Client: My target is a DUF2969 domain-containing protein from Fructobacillus: MSKKNQSFAVSLKKEGDLVKVFVDEREIGQIEENQGTFAGTLGKQVVIASAQSEDEALQAMLASYNLYY

My starting antibody Fv is: VH: EVQLVQSGAEVKKPGESLKISCKGSGYTSTVYFIGWVRQMPGKGLEWMGIILLNNGNTRYSPSFQGQVTISADKSISTAYLQWSSLKASDTAMYYCARYEVLDYSLTIAIWGQGTMVTVSS VL: DIQMTQSPSTLSASVGDRVTITCRASQSISDFLAWYQQRPGKAPKLLIYKASSLQSGVPSRFSGSGSGTEFTLTISSLQPDDFATYYCQHGLFGGRPSTFGQGTKVEIK

This is the structural model for those sequences.
Amino acid sequence: MSKKNQSFAVSLKKEGDLVKVFVDEREIGQIEENQGTFAGTLGKQVVIASAQSEDEALQAMLASYNLYY
Amino acid sequence: EVQLVQSGAEVKKPGESLKISCKGSGYTSTVYFIGWVRQMPGKGLEWMGIILLNNGNTRYSPSFQGQVTISADKSISTAYLQWSSLKASDTAMYYCARYEVLDYSLTIAIWGQGTMVTVSS
Amino acid sequence: DIQMTQSPSTLSASVGDRVTITCRASQSISDFLAWYQQRPGKAPKLLIYKASSLQSGVPSRFSGSGSGTEFTLTISSLQPDDFATYYCQHGLFGGRPSTFGQGTKVEIK
């Protein structure tokens, strides 16, 4: 029996300055780049407005997702 | 420097209501996760729940769901822990805690000084 | 809920000793584990995040290791300020409530 992790299967789909974020094949939110900063949203909720990198925005989004889902 | 300052110690009787506060200062981030942790006298740490001040979304430990209310006032960077009817078993130290995202992990980085709540007849 | 079990519950040690505290999770938590120190009468303080990453300002004699279900905190040479209670905690992960271990008290002698 394989070990079941509690981690999510995360995937990203880049569409220009927009990166859609998927967990277990379900779109949960997006990251939008504007002139070197990154905004991360879950559904309608802005989680982080001006991250310094795509990865920082993604980390904040996944932390928030883990908290509520 | 980020600091969490909690409201002062409380001495209450069973059945009374109580709302204690945790005010943050020195924040540079726009994402505020604040948690609450109970420590009964001589006992370990117990996670009670967490709130994202940005939108008010909360999550409770199953042991505390329905027993307390966690809330916030974003405009003054303050989180609250509230009881509608205190019990003697609520006697404990209560810490507020600021979470940060550290390498994908939501981790308590900064602790308040604690609020001692004593409930006795 | 994921149970976090620490061992030992209490240990006695002298200044200069190497101290190892273990934390076991009832299910895999990958490396989403933090260690805290609580001195008597004080609020807890973060030592280690993500199983092995040392928090800024924490002395290098503290180290953490492990992943999955087994984790250790090591103090390479115990100092007077290190007599305290230590807690592990799994972070909020996979929709599970956060939980602390029951604590390990490190006492003099």

Where do they meet?

Consultant: Mainly along the target helix from D55 to Y68, flanked by a strand at Q45 to I48 and a loop at Q6 and S7. Numbering is sequential along each chain, rather than by an antibody scheme. Every structure and binding effect here is computed, not measured.

Client: The first mutant pairs heavy-chain F33L and N57I. F33 rests against target S64, L67 and Y68, while N57 touches Y68 and forms a backbone hydrogen bond there. What happens?

Consultant: It is predicted to bind more weakly, and no reliable pose emerges. Losing the aromatic ring may leave a gap against the helix, but either swap could be responsible.

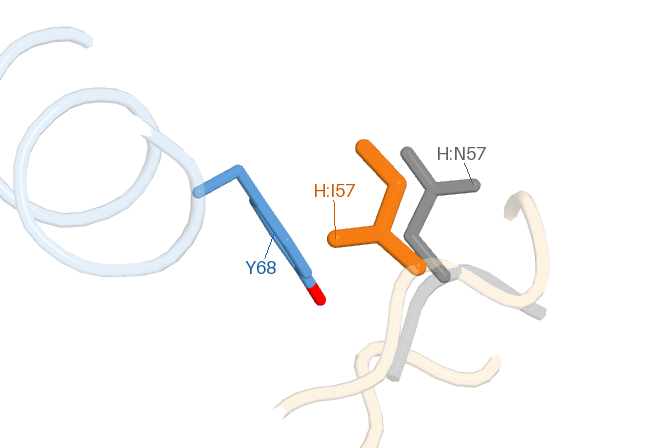
Heavy-chain N57I beside target Y68, overlaid on the earlier pose, with the old side chain gray, the new one orange and target residues blue. These views use one predicted model apiece and draw its polar contacts as dashes; the description keeps to bonds found in a majority of the models.

Client: And light-chain G95D? That CDR-L3 glycine makes a backbone-to-backbone hydrogen bond with target N66.

Consultant: Predicted binding is about the same. Aspartate holds no steady contact, but heavy-chain F33 reaches target A63 and heavy-chain N57 bonds to target Q45, perhaps offsetting the losses. The starting design stays.

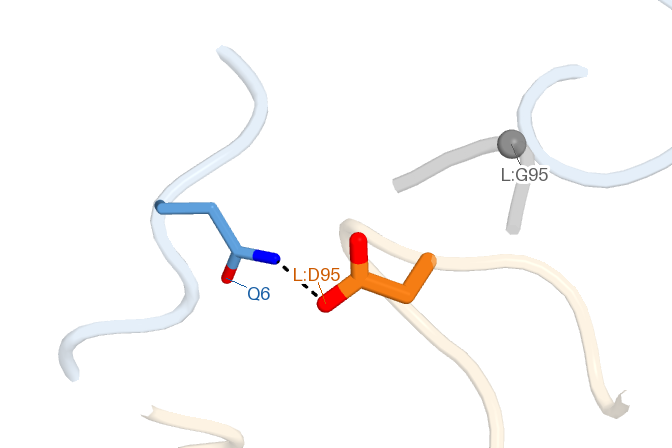
Light-chain G95D near target Q6, with the old binder overlaid on the new pose.

Client: What about heavy-chain Y32F with light-chain G94R? Y32 has no steady contact, and G94 only grazes target Q6 and N66.

Consultant: The modelled interface improves, making this the best design so far. The pose shifts, and R94 forms a salt bridge with target D24, lies against F8 and hydrogen-bonds with the S7 backbone, with a backbone bond to N66 too. Arginine's length and charge seem suited to reaching that acidic residue. F32 still makes no steady contact, though its share cannot be separated.

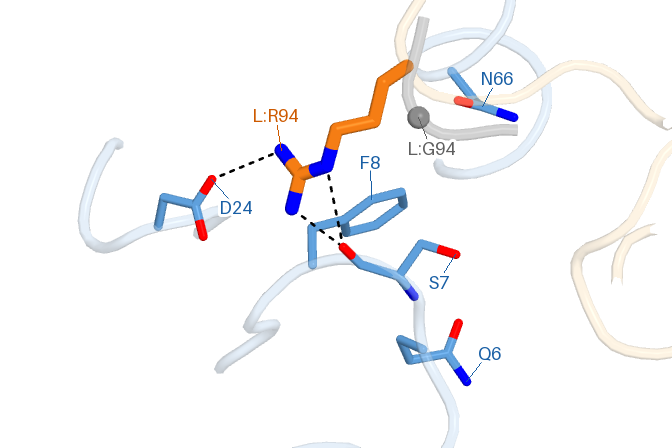
Light-chain G94R with target Q6, S7, F8, D24 and N66.

Client: From there, take heavy-chain N57E and L106S with light-chain R94N. N57 contacts target Y68, L106 sits on A63, and R94 has the contacts you just described.

Consultant: The predicted effect is strongly negative, with no dependable pose. Asparagine lacks arginine's reach and charge, serine gives up a nonpolar surface, and glutamate brings charge near an aromatic ring. Any of these might contribute.

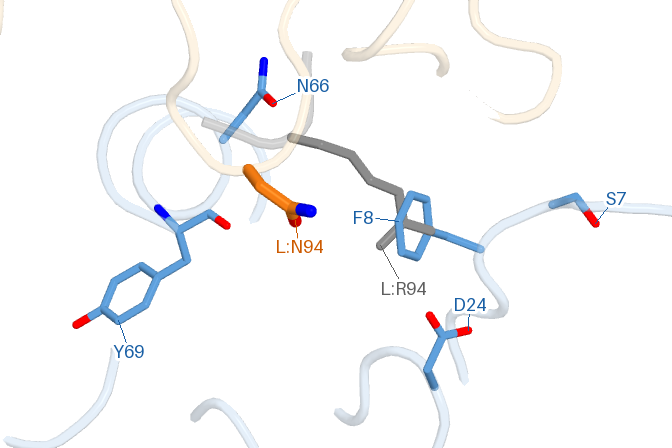
Light-chain R94N with target S7, F8, D24, N66 and Y69.

Client: How does light-chain F93I fare alone? F93 leans on target S7.

Consultant: It is expected neither to help nor to hurt, and is not kept. Isoleucine merely brushes target N66, suggesting that the ring's contact with S7 is worth little.

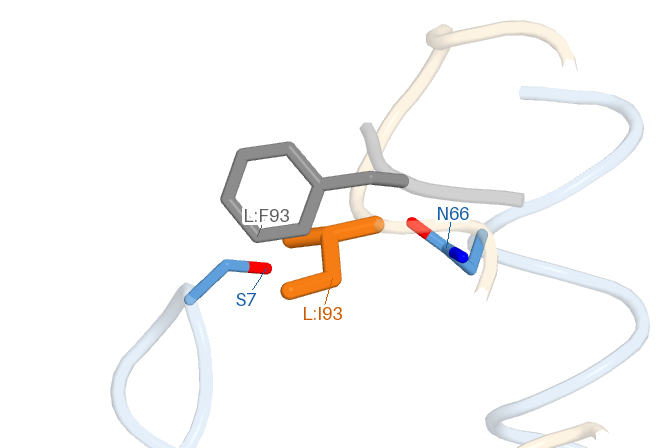
Light-chain F93I near target S7 and N66.

Client: Suppose we combine heavy-chain F33W and light-chain G95N. F33 now lies against target L67, and G95 bonds to the N66 backbone.

Consultant: The modelled interface deteriorates, and the pose is uncertain. Tryptophan may be too bulky beside the helix. Since position 95 tolerated aspartate earlier, I suspect it more than the asparagine, without proof.

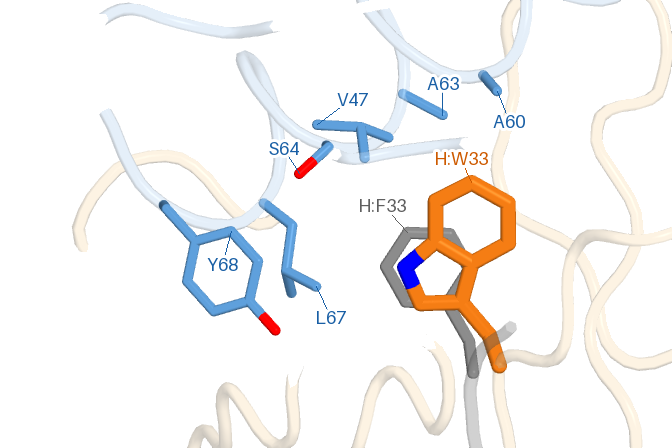
Heavy-chain F33W with target V47, A60, A63, S64, L67 and Y68.

Client: And light-chain F32R, in CDR-L1, where the ring touches target S7?

Consultant: The predicted effect is neutral, so the swap is dropped. Arginine only skims target Q6 and S7, while light-chain F93 picks up F8. With no acidic partner among its contacts, the added charge probably has little to offer.

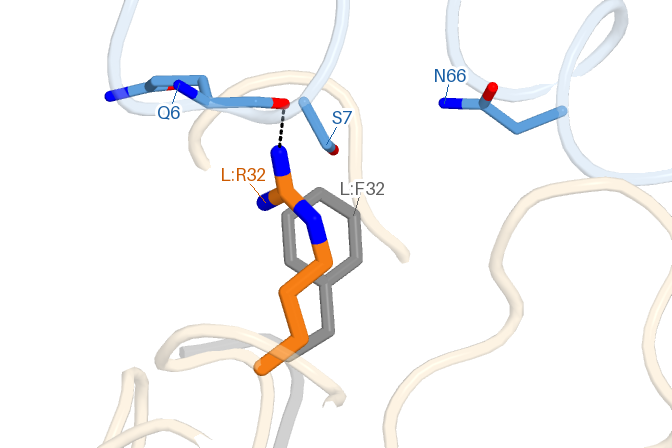
Light-chain F32R near target Q6, S7 and N66.

Client: In heavy-chain CDR-H2, N54 lightly touches target V47, and N55 does the same with Q45 and V46. What do N54G and N55S do?

Consultant: Together they are predicted to weaken binding, leaving no trustworthy pose. Smaller residues may lose polar reach toward the strand, and glycine could loosen the loop, though such faint contacts explain little.

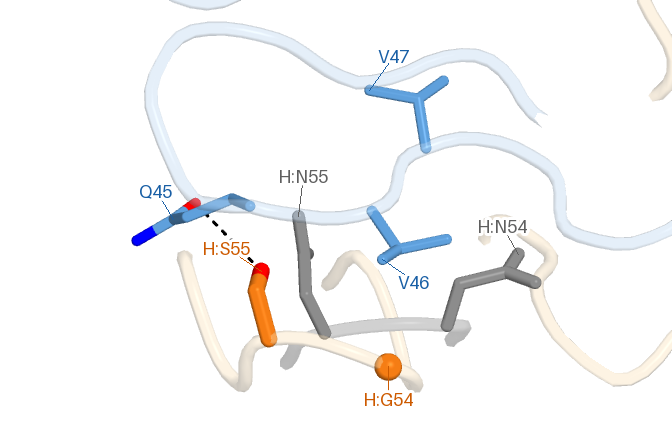
Heavy-chain N54G and N55S beside target Q45, V46 and V47.

Client: Consider heavy-chain N57D with light-chain L92N. N57 still contacts target Y68, while L92 rests on L67 and has a backbone hydrogen bond to N66.

Consultant: Predicted binding hardly changes, and neither swap is kept. D57 scarcely reaches Y68, and N92 retains L67 but loses the N66 bond. Light-chain R94 gains a bond to the target Y69 backbone, which may compensate.

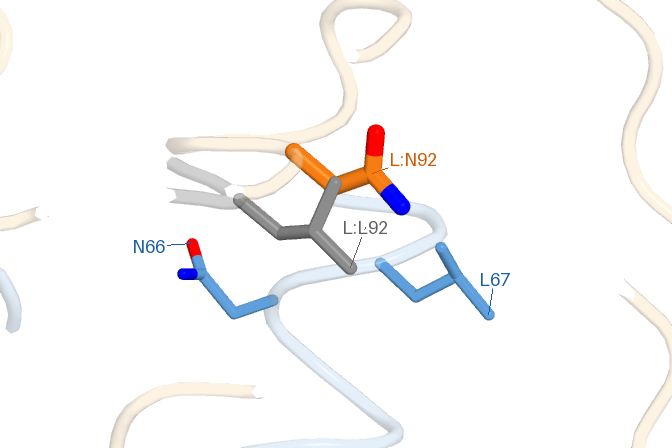
Light-chain L92N with target N66 and L67.

Client: What of light-chain F93Y, adding a hydroxyl to the ring that touches target S7?

Consultant: That is expected to hurt. Tyrosine keeps the S7 contact, but light-chain F32 loses its own, and light-chain R94 loses the salt bridge to target D24. The hydroxyl may unsettle its neighbours in a way that isoleucine does not.

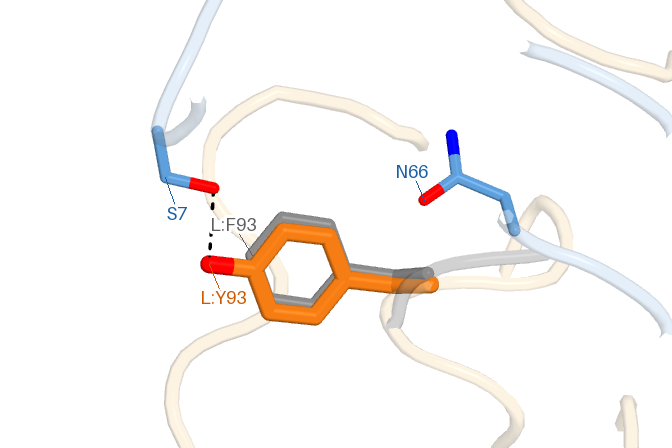
Light-chain F93Y near target S7 and N66.

Client: Take heavy-chain L52V and L106I with light-chain S30T. L52 grazes target S64 and Y68, L106 sits on A63, and S30 brushes S7.

Consultant: This mutant is predicted to bind more weakly and has no settled pose. Each swap adds a branch close to the backbone, which could distort a loop or fit the helix poorly. None can be singled out.

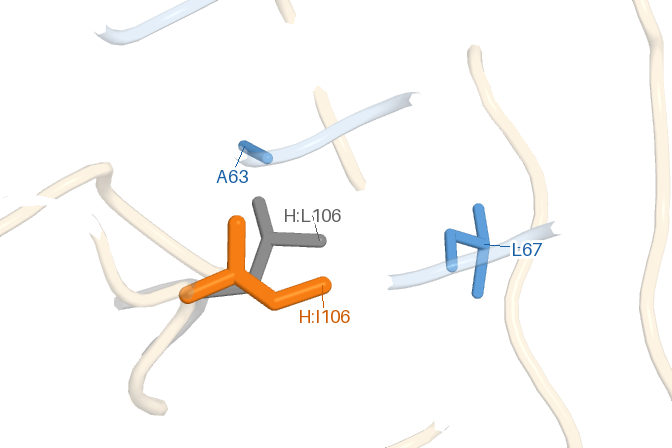
Heavy-chain L106I with target A63 and L67.

Client: And heavy-chain N55M by itself, given N55's faint contact with target Q45 and V46?

Consultant: The predicted effect is negative, and the binder cannot be placed with confidence. Methionine lacks asparagine's hydrogen-bonding amide, which may matter beside a strand with available backbone groups.

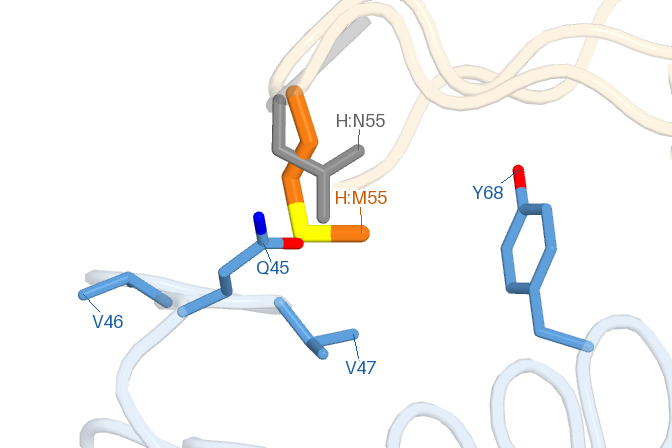
Heavy-chain N55M near target Q45, V46, V47 and Y68.

Client: What about heavy-chain N57I with light-chain R94I? N57 contacts target Y68, and R94 engages S7, F8, D24 and N66.

Consultant: The modelled interface deteriorates sharply, with no reliable pose. Isoleucine cannot reproduce arginine's polar contacts, and its branching might strain either loop. N57I was also in an earlier mutant predicted to be weaker, so the blame need not fall on position 94 alone.

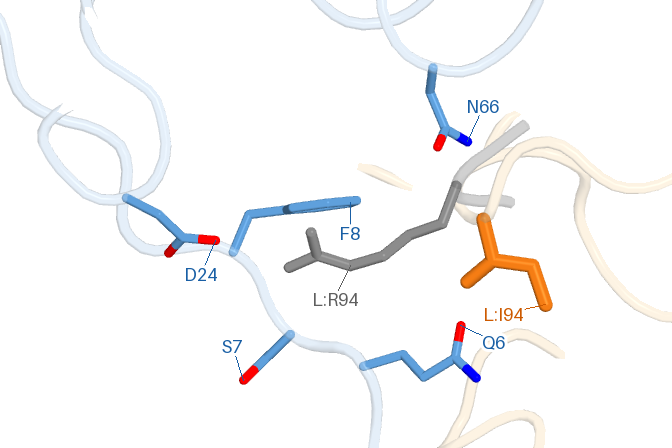
Light-chain R94I with target Q6, S7, F8, D24 and N66.

Client: How about light-chain L92P? The leucine has its backbone bond to target N66 and its contact with L67.

Consultant: Proline is predicted to strengthen binding, and this becomes the best design so far. The hydrogen bond goes, but P92 nestles against both N66 and L67. Its ring may hold CDR-L3 in a suitable shape while offering a compact nonpolar surface.

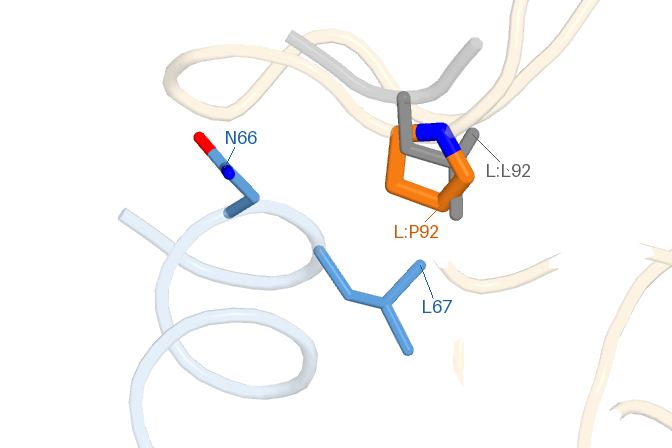
Light-chain L92P with target N66 and L67.

Client: On that design, add heavy-chain F33Y and N57L and light-chain F93I. Here F33 touches target S64, N57 hydrogen-bonds to Q45, and F93 touches S7.

Consultant: The mutant is predicted to bind more tightly, so all three carry forward. In a shifted pose, Y33 covers target A63 and L67 and hydrogen-bonds to N66 and the A63 backbone. L57 lies against S64 and Y68, and I93 keeps S7. Heavy-chain V31 also moves from the target strand to the helix.

Tyrosine plausibly adds polar bonding without giving up the ring, and leucine suits Y68's aromatic surface. F93I was neutral earlier, which points toward the heavy-chain swaps without isolating either.

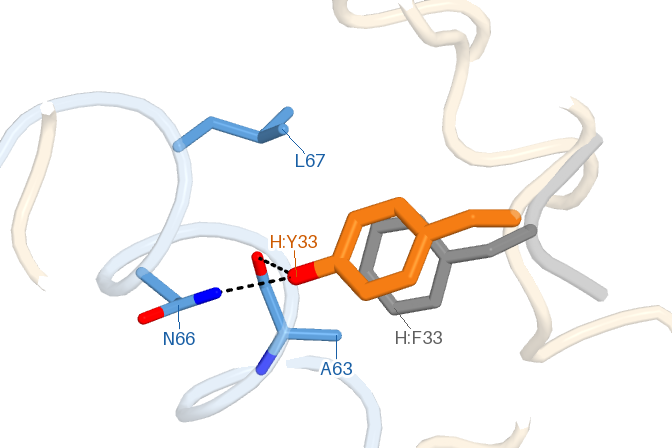
Heavy-chain F33Y with target A63, N66 and L67, with the old binder overlaid on the new pose.

Client: And heavy-chain L52S with S105Q? L52 now rests on target A63 and S64, and S105 just brushes S7.

Consultant: The predicted effect is positive, giving a new best design so far. The new residues make only glancing contacts, S52 with target V46 and Y68, and Q105 with A63. But the pose shifts again: heavy-chain Y33 bonds to target S64 and releases the A63 backbone, heavy-chain I50 regains L67, and heavy-chain N55 settles against Q45. A smaller residue at 52 may make room for this, although the swaps cannot be separated.

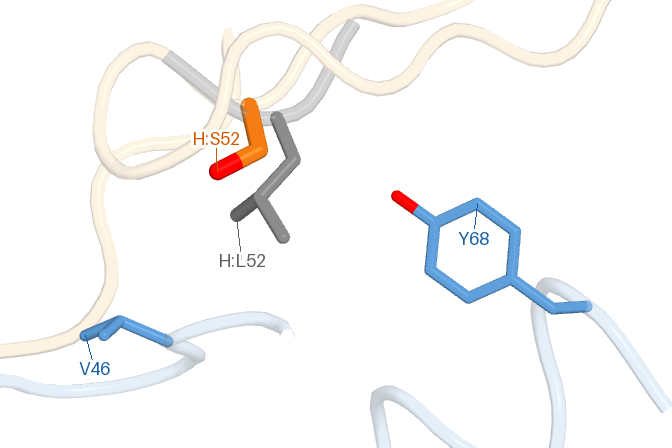
Heavy-chain L52S near target V46 and Y68, with the old binder overlaid on the new pose.

Client: What does light-chain R94Y do? R94 still bridges to target D24, touches F8, and has backbone bonds with S7 and N66.

Consultant: Predicted binding is essentially unchanged, so arginine stays. Tyrosine keeps a backbone bond to N66 but loses the S7, F8 and D24 contacts. The salt bridge therefore seems dispensable in this design, and the N66 bond may matter more.

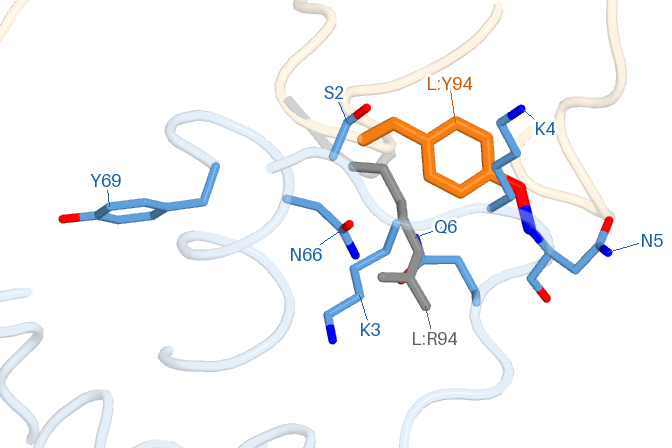
Light-chain R94Y with target S2, K3, K4, N5, Q6, N66 and Y69.

Client: Which design comes out best overall?

Consultant: The one carrying heavy-chain Y32F, F33Y, L52S, N57L and S105Q, with light-chain L92P, F93I and G94R. It is predicted to bind far more tightly than the start, and its interface is modelled with confidence.

Its sequence is: VH: EVQLVQSGAEVKKPGESLKISCKGSGYTSTVFYIGWVRQMPGKGLEWMGIISLNNGLTRYSPSFQGQVTISADKSISTAYLQWSSLKASDTAMYYCARYEVLDYQLTIAIWGQGTMVTVSS VL: DIQMTQSPSTLSASVGDRVTITCRASQSISDFLAWYQQRPGKAPKLLIYKASSLQSGVPSRFSGSGSGTEFTLTISSLQPDDFATYYCQHGPIRGRPSTFGQGTKVEIK

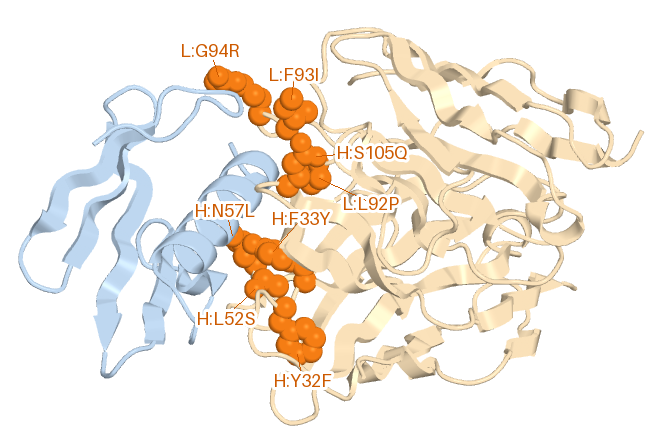
The final complex, with the target pale blue, the binder pale orange and side chains that differ from the start as orange spheres.

Client: So what does this target want from a binder?

Consultant: The predictions favor nonpolar cover along its helix. Heavy-chain Y33, I50 and L106 and light-chain P92 surround target L67, heavy-chain L57 meets Y68, heavy-chain R59 lies against both, and heavy-chain V101 covers A60 and A63.

They also favor hydrogen bonds around that core. Heavy-chain Y33 bonds to target S64, heavy-chain Y104 to K3, D55 and Q59, and heavy-chain N54 and N55 to the strand's backbone. Light-chain 94 and 95 hold target N66 through backbone bonds, and 94 accepts a large side chain with a polar tip, either arginine or tyrosine.

The clearest swaps to avoid are heavy-chain N55M and light-chain F93Y, each predicted to hurt alone. On weaker evidence, from combined swaps, the predictions disfavor leucine or tryptophan at heavy-chain 33, isoleucine or glutamate at heavy-chain 57, serine or isoleucine at heavy-chain 106, and asparagine or isoleucine at light-chain 94.